# Side-chain replacements in a minibinder against glutaredoxin

The target was glutaredoxin from Porcincola intestinalis.

Target sequence: MKQVKAFILSGCPYCKKARLAYNELCENNASYREVPVDWILEDQQPDIADQYDYYYTPTMYVDEQKVYESHPGQTYEEIRDEVEKVLKAALA

Starting binder: DEEEFKRILRKVALEALEFLRRLKERDDDDDEEDEEEYERISKRFMRFALNYIDVVLGNKGGITVEEFKKMVSDPEGFEEVLKKILELLQ

This is the structural model for those sequences.
């Protein structure tokens, strides 16, 4: 089972939506809860974030492969679909 | 929280300005370690600034990652951006 690293920023509403989507997905599918997810606050861990090639948060890697990077204007549903792709990739 | 966002961005911008100040004080202006540090510091600033602009200022002023990279690619341009951001954060 692969590990997810999710880079987030304090105060970012897209990051809050991604966390809510993750919780919803895990409530609806117990297999998703088994995926280890490391939520990394780039504002608290900038040296870790500097090692990865991204600009927008949230950004999610599965075993060092970027699967999802946010962009301006995403809806909750779009964010949820991307988070689900990340969880599916980790289970693959 | 917008205030935490502002605090973090202000800290990063001030660190970048201090880096640029140290860079100007050196006699040697072409150093590979300085280029690597410049890339790291400018990228870190861009990460925080792009998210702040998106979240607080909205999508309508729309700067792309590539446009922002160009703006901060040289020290004088980077300094101007940093000063503008710090003014906005007051």
């Amino acid at each position: 089972m692969k590990q997810v690293k999710a880079f987030i920023l304090s105060g970012c509403p897209y990051c809050k939506k991604a966390r809510l989507a993750y919780n919803e997905l895990c409530e609806n599918n117990a297999s998703y809860r088994e995926v280890p997810v490391d939520w990394i606050l780039e504002d608290q861990q900038p040296d870790i974030a500097d090692q990865y090639d991204y600009y927008y948060t949230p950004t999610m890697y599965v075993d060092e492969q970027k699967v999802y990077e946010s962009h301006p204007g995403q809806t909750y549903e779009e964010i949820r679909d991307e988070v689900e792709k990340v969880l599916k990739a980790a289970l693959a | 929280d917008e205030e935490e966002f502002k605090r973090i961005l202000r800290k990063v911008a001030l660190e970048a300005l201090e880096f640029l100040r140290r860079l100007k004080e050196r006699d040697d202006d072409d150093d590979e370690e300085d280029e690597e540090e410049y890339e790291r510091i400018s990228k870190r600033f861009m990460r925080f600034a792009l998210n702040y602009i998106d979240v607080v200022l909205g999508n309508k002023g729309g700067i792309t990652v590539e446009e922002f990279k160009k703006m901060v690619s040289d020290p004088e341009g980077f300094e101007e951006v940093l000063k503008k951001i710090l003014e906005l954060l007051q």

All structures here were predicted, and every verdict on binding came from computing their interfaces, not from measurement.

## F5M

Binder F5, in the first helix, lay against target L9, G11 and C12. Replacing it with methionine was predicted to strengthen binding greatly, and this mutant became the parent sequence. M5 kept G11 and C12 but left L9, while binder R40 gained a salt bridge to target D50. A flexible side chain may fit this loop more easily than a rigid ring.

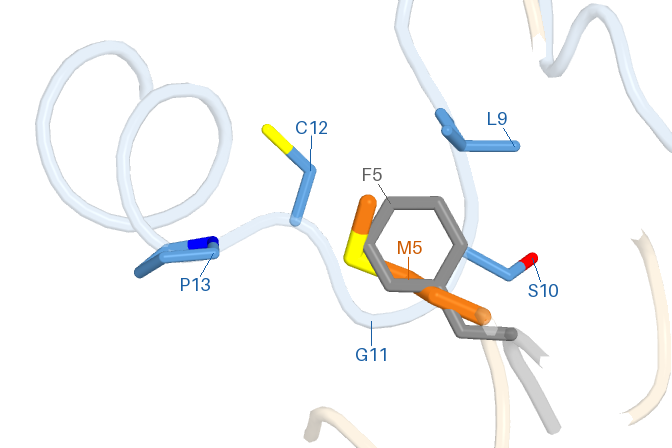
F5M beside target L9 to P13, with the old side chain gray, the new one orange and target residues blue. These views use one predicted model apiece and draw its polar contacts as dashes; a bond that most other predictions lack is treated as absent in the text.

## K43W

In the second helix, binder K43 formed a salt bridge with target D53, hydrogen-bonded to the Y52 backbone and touched Y55. The predicted effect of tryptophan was negative, so lysine stayed. W43 rested on target D53 and Y55 and bonded to the Y54 backbone. Its bulk may have been awkward here, with too little gained to offset the lost salt bridge.

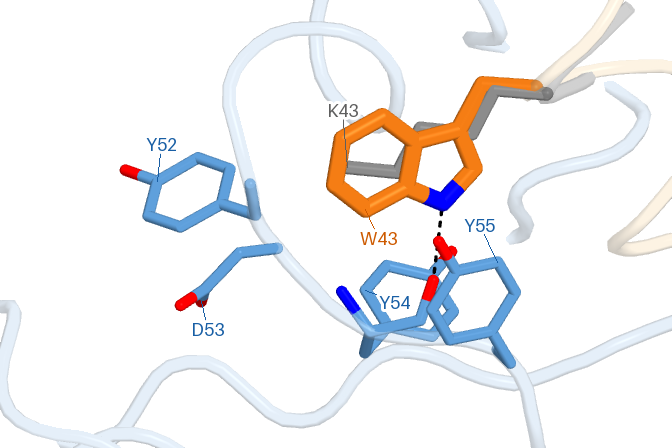
K43W with target Y52 to Y55.

## D54M/V65I

Binder D54 touched only target P72, and V65, in the third helix, only Y55. Together, the replacements were predicted to be beneficial, and both entered the parent sequence. M54 reached target Y14, Y56, H71 and P72, while I65 covered Y55 and Y56. Greater nonpolar contact with these rings probably helped, though neither replacement was tested alone.

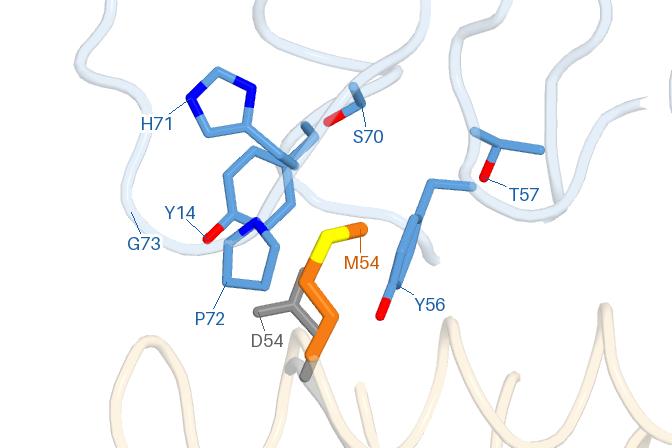
D54M among target Y14, Y56, H71 and P72.

## E4I/E35R/K69E

Binder E4 sat against target S10 and G11, E35 had no consistent partner, and K69 leaned on target Y55. This mutant was predicted to be neutral and was set aside. I4 kept the same neighbors, R35 stayed out of contact, and E69 hydrogen-bonded to Y55. Binder K43 lost its bond to the target Y52 backbone, so small gains and losses may have cancelled.

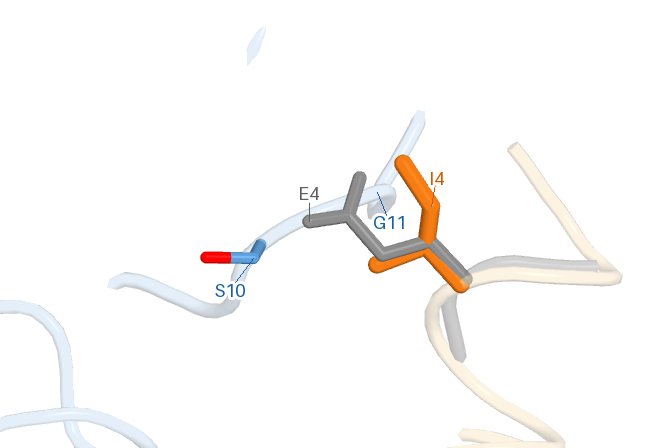
E4I next to target S10 and G11.

## N59E

Binder N59, in a loop, only grazed target P72 and G73. Glutamate left predicted binding essentially unchanged, and the parent sequence stood. E59 settled against G73, a peripheral contact that apparently added little.

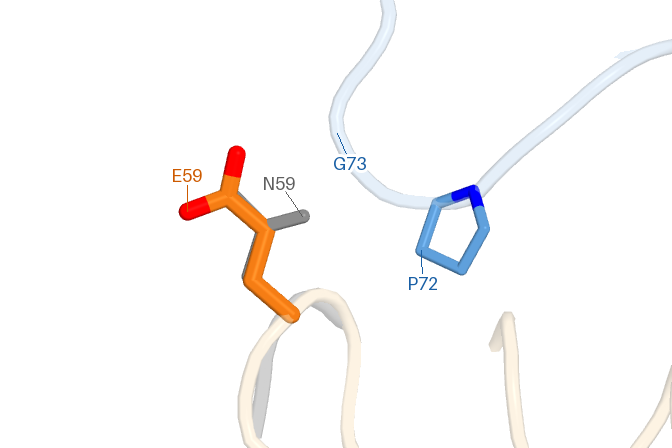
N59E near target P72 and G73.

## E4I/M46Q

This mutant paired a replacement at binder E4, beside target S10 and G11, with one at M46, which rested on target Y55. The predicted effect was neutral, and neither was kept. Both new residues retained their partners, although binder K43 again lost its backbone hydrogen bond. Glutamine seemed an adequate stand-in for methionine against the tyrosine.

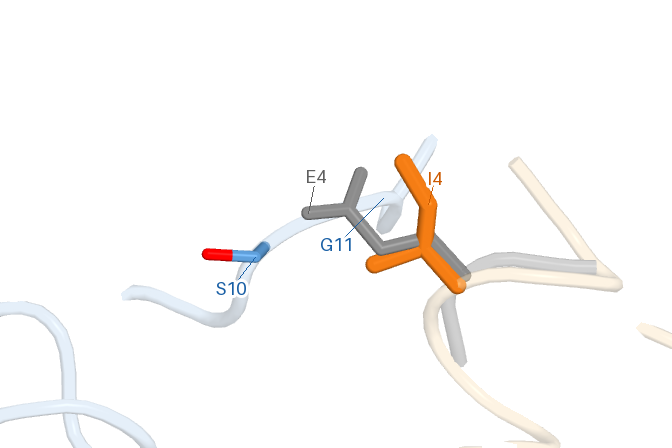
E4I alongside target S10 and G11.

## R44D/F48Y/K69S

Binder R44 touched target P46 and formed salt bridges with D47 and D50. Binder F48 contacted target L9, E42 and D43, and K69 met Y55. The combination was predicted to be strongly deleterious and was dropped. D44 lost both bridges and sat near the like-charged target E42, Y48 lost contact with E42, and S69 had no regular partner. Reversing a charge beside an acidic patch was a plausible cause, but the replacements were not separated.

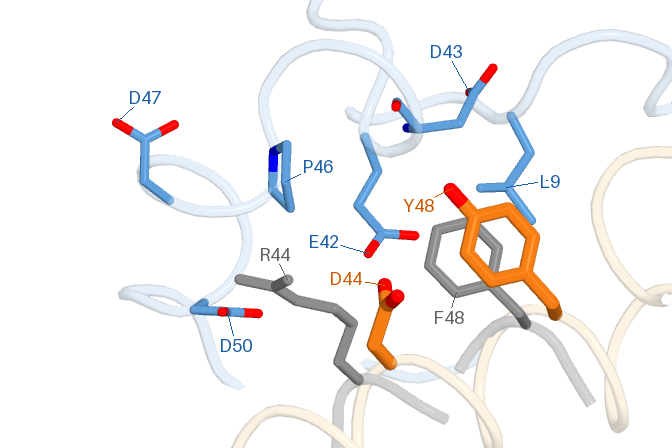
R44D and F48Y with target L9, E42, D43, P46, D47 and D50.

## I8L/K43H/M46Q

Binder I8 touched target D43, while K43 engaged target Y52, D53 and Y55, and M46 also lay on Y55. Predicted binding strengthened, making this mutant the parent sequence. L8 and Q46 kept the old contacts. H43 stayed on target Y55 and hydrogen-bonded to the Y54 backbone, giving up Y52 and D53.

The D53 salt bridge was therefore dispensable in this setting. Tryptophan had made the same backbone bond, so histidine's smaller size may have mattered, but the contacts did not show which replacement brought the gain.

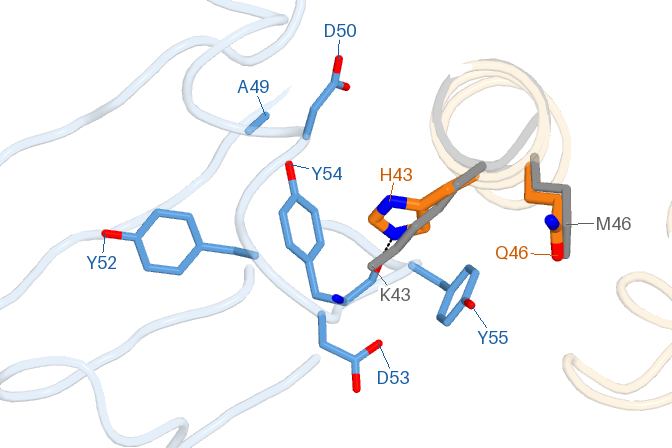
K43H and M46Q near target D50 and Y52 to Y55.

## F48Y/L50A/N59E

Binder F48 lay against target L9, E42 and D43, L50 spanned target Y55 and Y56, and N59 brushed P72 and G73. The predicted effect was strongly negative, and the parent sequence was retained. Y48 kept its neighbors and E59 met G73, but A50 reached only Y56. Uncovering part of Y55 probably contributed.

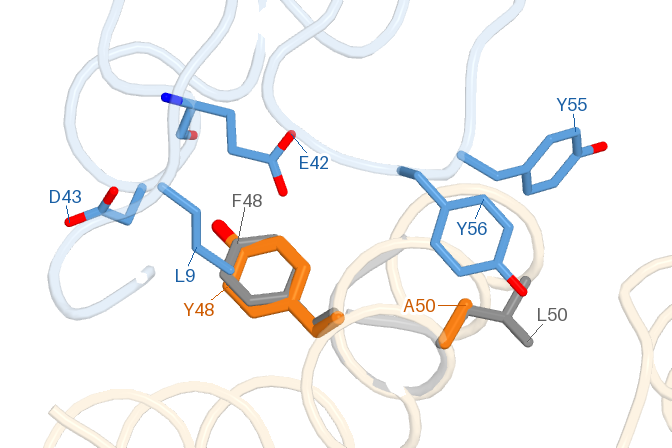
F48Y and L50A with target L9, E42, D43, Y55 and Y56.

## R40N/H43F/N59D

Binder R40 formed a salt bridge with target D50, H43 engaged the target Y54 backbone and Y55, and N59 skimmed P72 and G73. These replacements were predicted to weaken binding severely and were discarded. The binder could not be placed on the target with confidence, leaving no new contacts to interpret. Asparagine cannot form a salt bridge, nor can phenylalanine's side chain hydrogen-bond like histidine's, so either loss might have mattered.

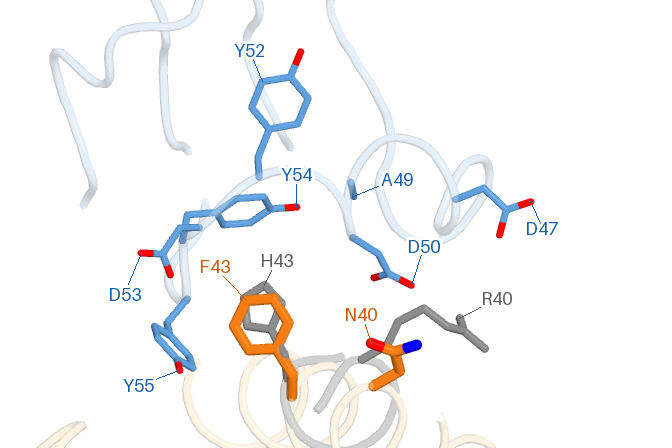
R40N and H43F with target D47, D50 and Y52 to Y55.

## N59E in the current parent sequence

Binder N59, still just within reach of target P72 and G73, was again replaced on its own. The change was predicted to be neutral and was not adopted. E59 contacted both residues, while binder K69 slipped off target Y55. Extra contact at this edge again seemed of little value.

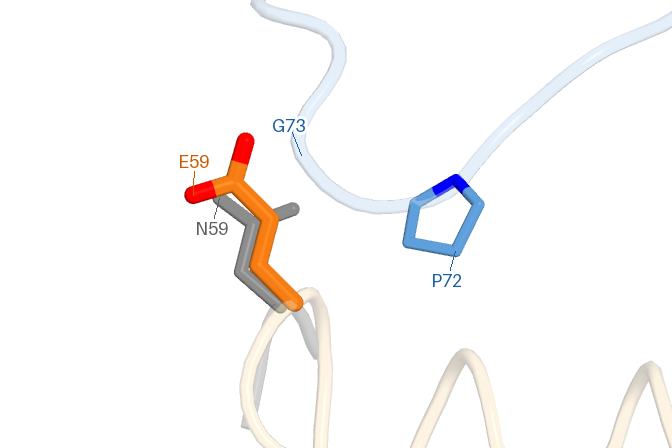
N59E beside target P72 and G73.

## V55A

Binder V55 nestled against target P13 and Y14. Alanine made no appreciable difference to predicted binding, and valine remained. A55 held P13 but lost Y14, and binder K69 no longer rested on target Y55. Neither lost contact appeared essential.

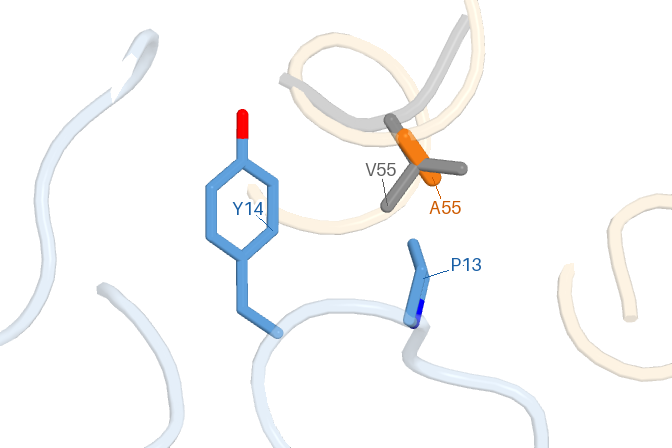
V55A against target P13 and Y14.

## Q46W/K69E

Binder Q46 and K69 both touched target Y55, with K69 also hydrogen-bonding to it. A large loss of binding was predicted, so the pair was rejected. W46 still contacted Y55, but E69 hardly reached it, and binder V55 lost target Y14. K69E had appeared in a neutral mutant earlier, which suggested crowding by tryptophan, although the parent sequence had changed since then.

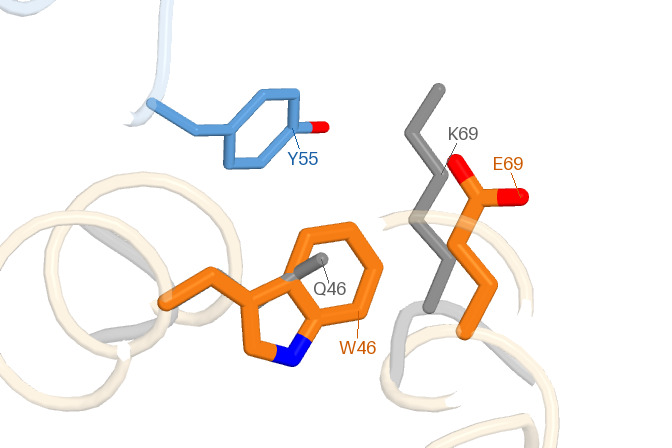
Q46W and K69E around target Y55.

## R47K/V55N/K69H

Binder R47 formed salt bridges with target E42 and D50 and lay against A49, Y54 and Y55. Binder V55 touched target P13 and Y14, and K69 bonded to target Y55. This mutant was predicted to be highly deleterious and went no further.

K47 lost both bridges, instead bonding to the target A49 and Y52 backbones and touching Y54. N55 kept only target P13, H69 merely grazed Y56, and binder I65 lost target Y55. Lysine probably could not span the two acids as arginine's broad guanidinium group had, though the other replacements may have shared the blame.

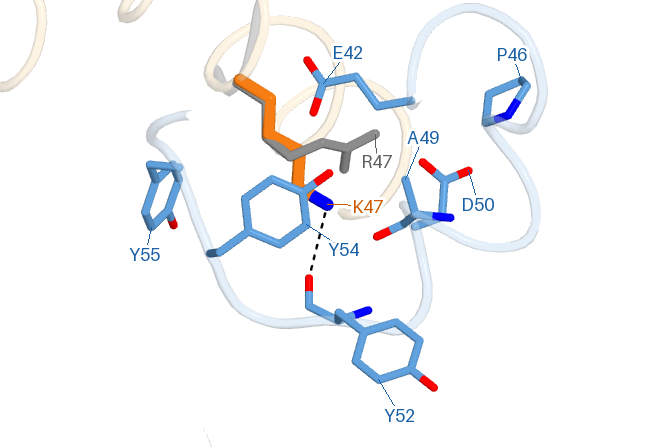
R47K among target E42, A49, D50, Y52, Y54 and Y55.

## F48Y/L50A

Binder F48, against target L9, E42 and D43, was replaced along with L50, which bridged target Y55 and Y56. The pair was predicted to weaken binding and was not kept. Y48 added a hydrogen bond to the E42 backbone, but A50 again lost Y55. The contacts did not explain why the penalty had been larger when the otherwise neutral N59E was included.

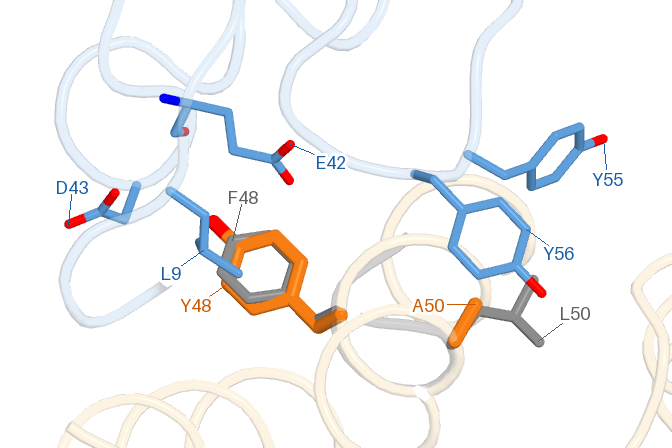
F48Y and L50A near target L9, E42, D43, Y55 and Y56.

## L50A

Here only binder L50, lying across target Y55 and Y56, was replaced. The predicted effect was negative, and leucine stayed. A50 touched Y56 alone, suggesting that a methyl group was too short to cover both rings. This could account for the loss with F48Y/L50A, leaving the effect of F48Y itself unresolved.

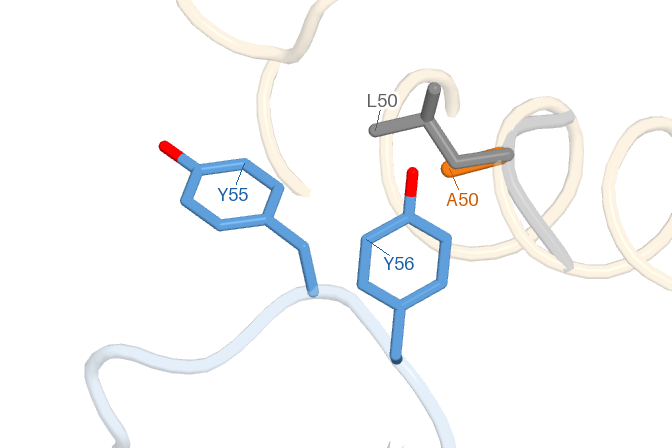
L50A beside target Y55 and Y56.

## The resulting binder

The best design was the I8L/K43H/M46Q mutant, which also carried F5M and D54M/V65I. It had a confidently modelled interface and was predicted to bind far more strongly than the starting binder.

Final sequence: DEEEMKRLLRKVALEALEFLRRLKERDDDDDEEDEEEYERISHRFQRFALNYIMVVLGNKGGITIEEFKKMVSDPEGFEEVLKKILELLQ

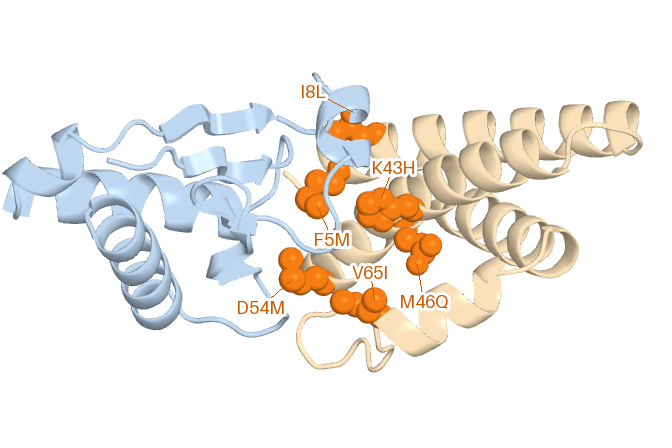
The final complex, with the target pale blue, the binder pale orange and side chains that differ from the start as orange spheres.

## What this target wants from a binder

The predictions favor nonpolar cover for target Y55 and Y56 from binder L50 and I65, with M54 extending toward target Y14, H71 and P72. They also favor methionine over phenylalanine at binder position 5, beside target G11 and C12. Of these, only positions 5 and 50 were tested singly.

The favored design meets target E42, D47 and D50 with binder arginines 40, 44 and 47. Every mutant that replaced one fared much worse, though always with other changes present. Binder H43 and Q46 supply medium-sized polar side chains beside target Y55, and L8 rests on target D43. Binder F48 covers target L9, E42 and D43, while N51, never varied, hydrogen-bonds to target T57 and the Y55 backbone.

The predictions argue against shrinking binder L50 to alanine or placing tryptophan at 43 and, less directly, against tryptophan at 46 or an acid at 44. Binder positions 4, 55 and 59 appear more forgiving, tolerating isoleucine, alanine and glutamate respectively without a predicted gain.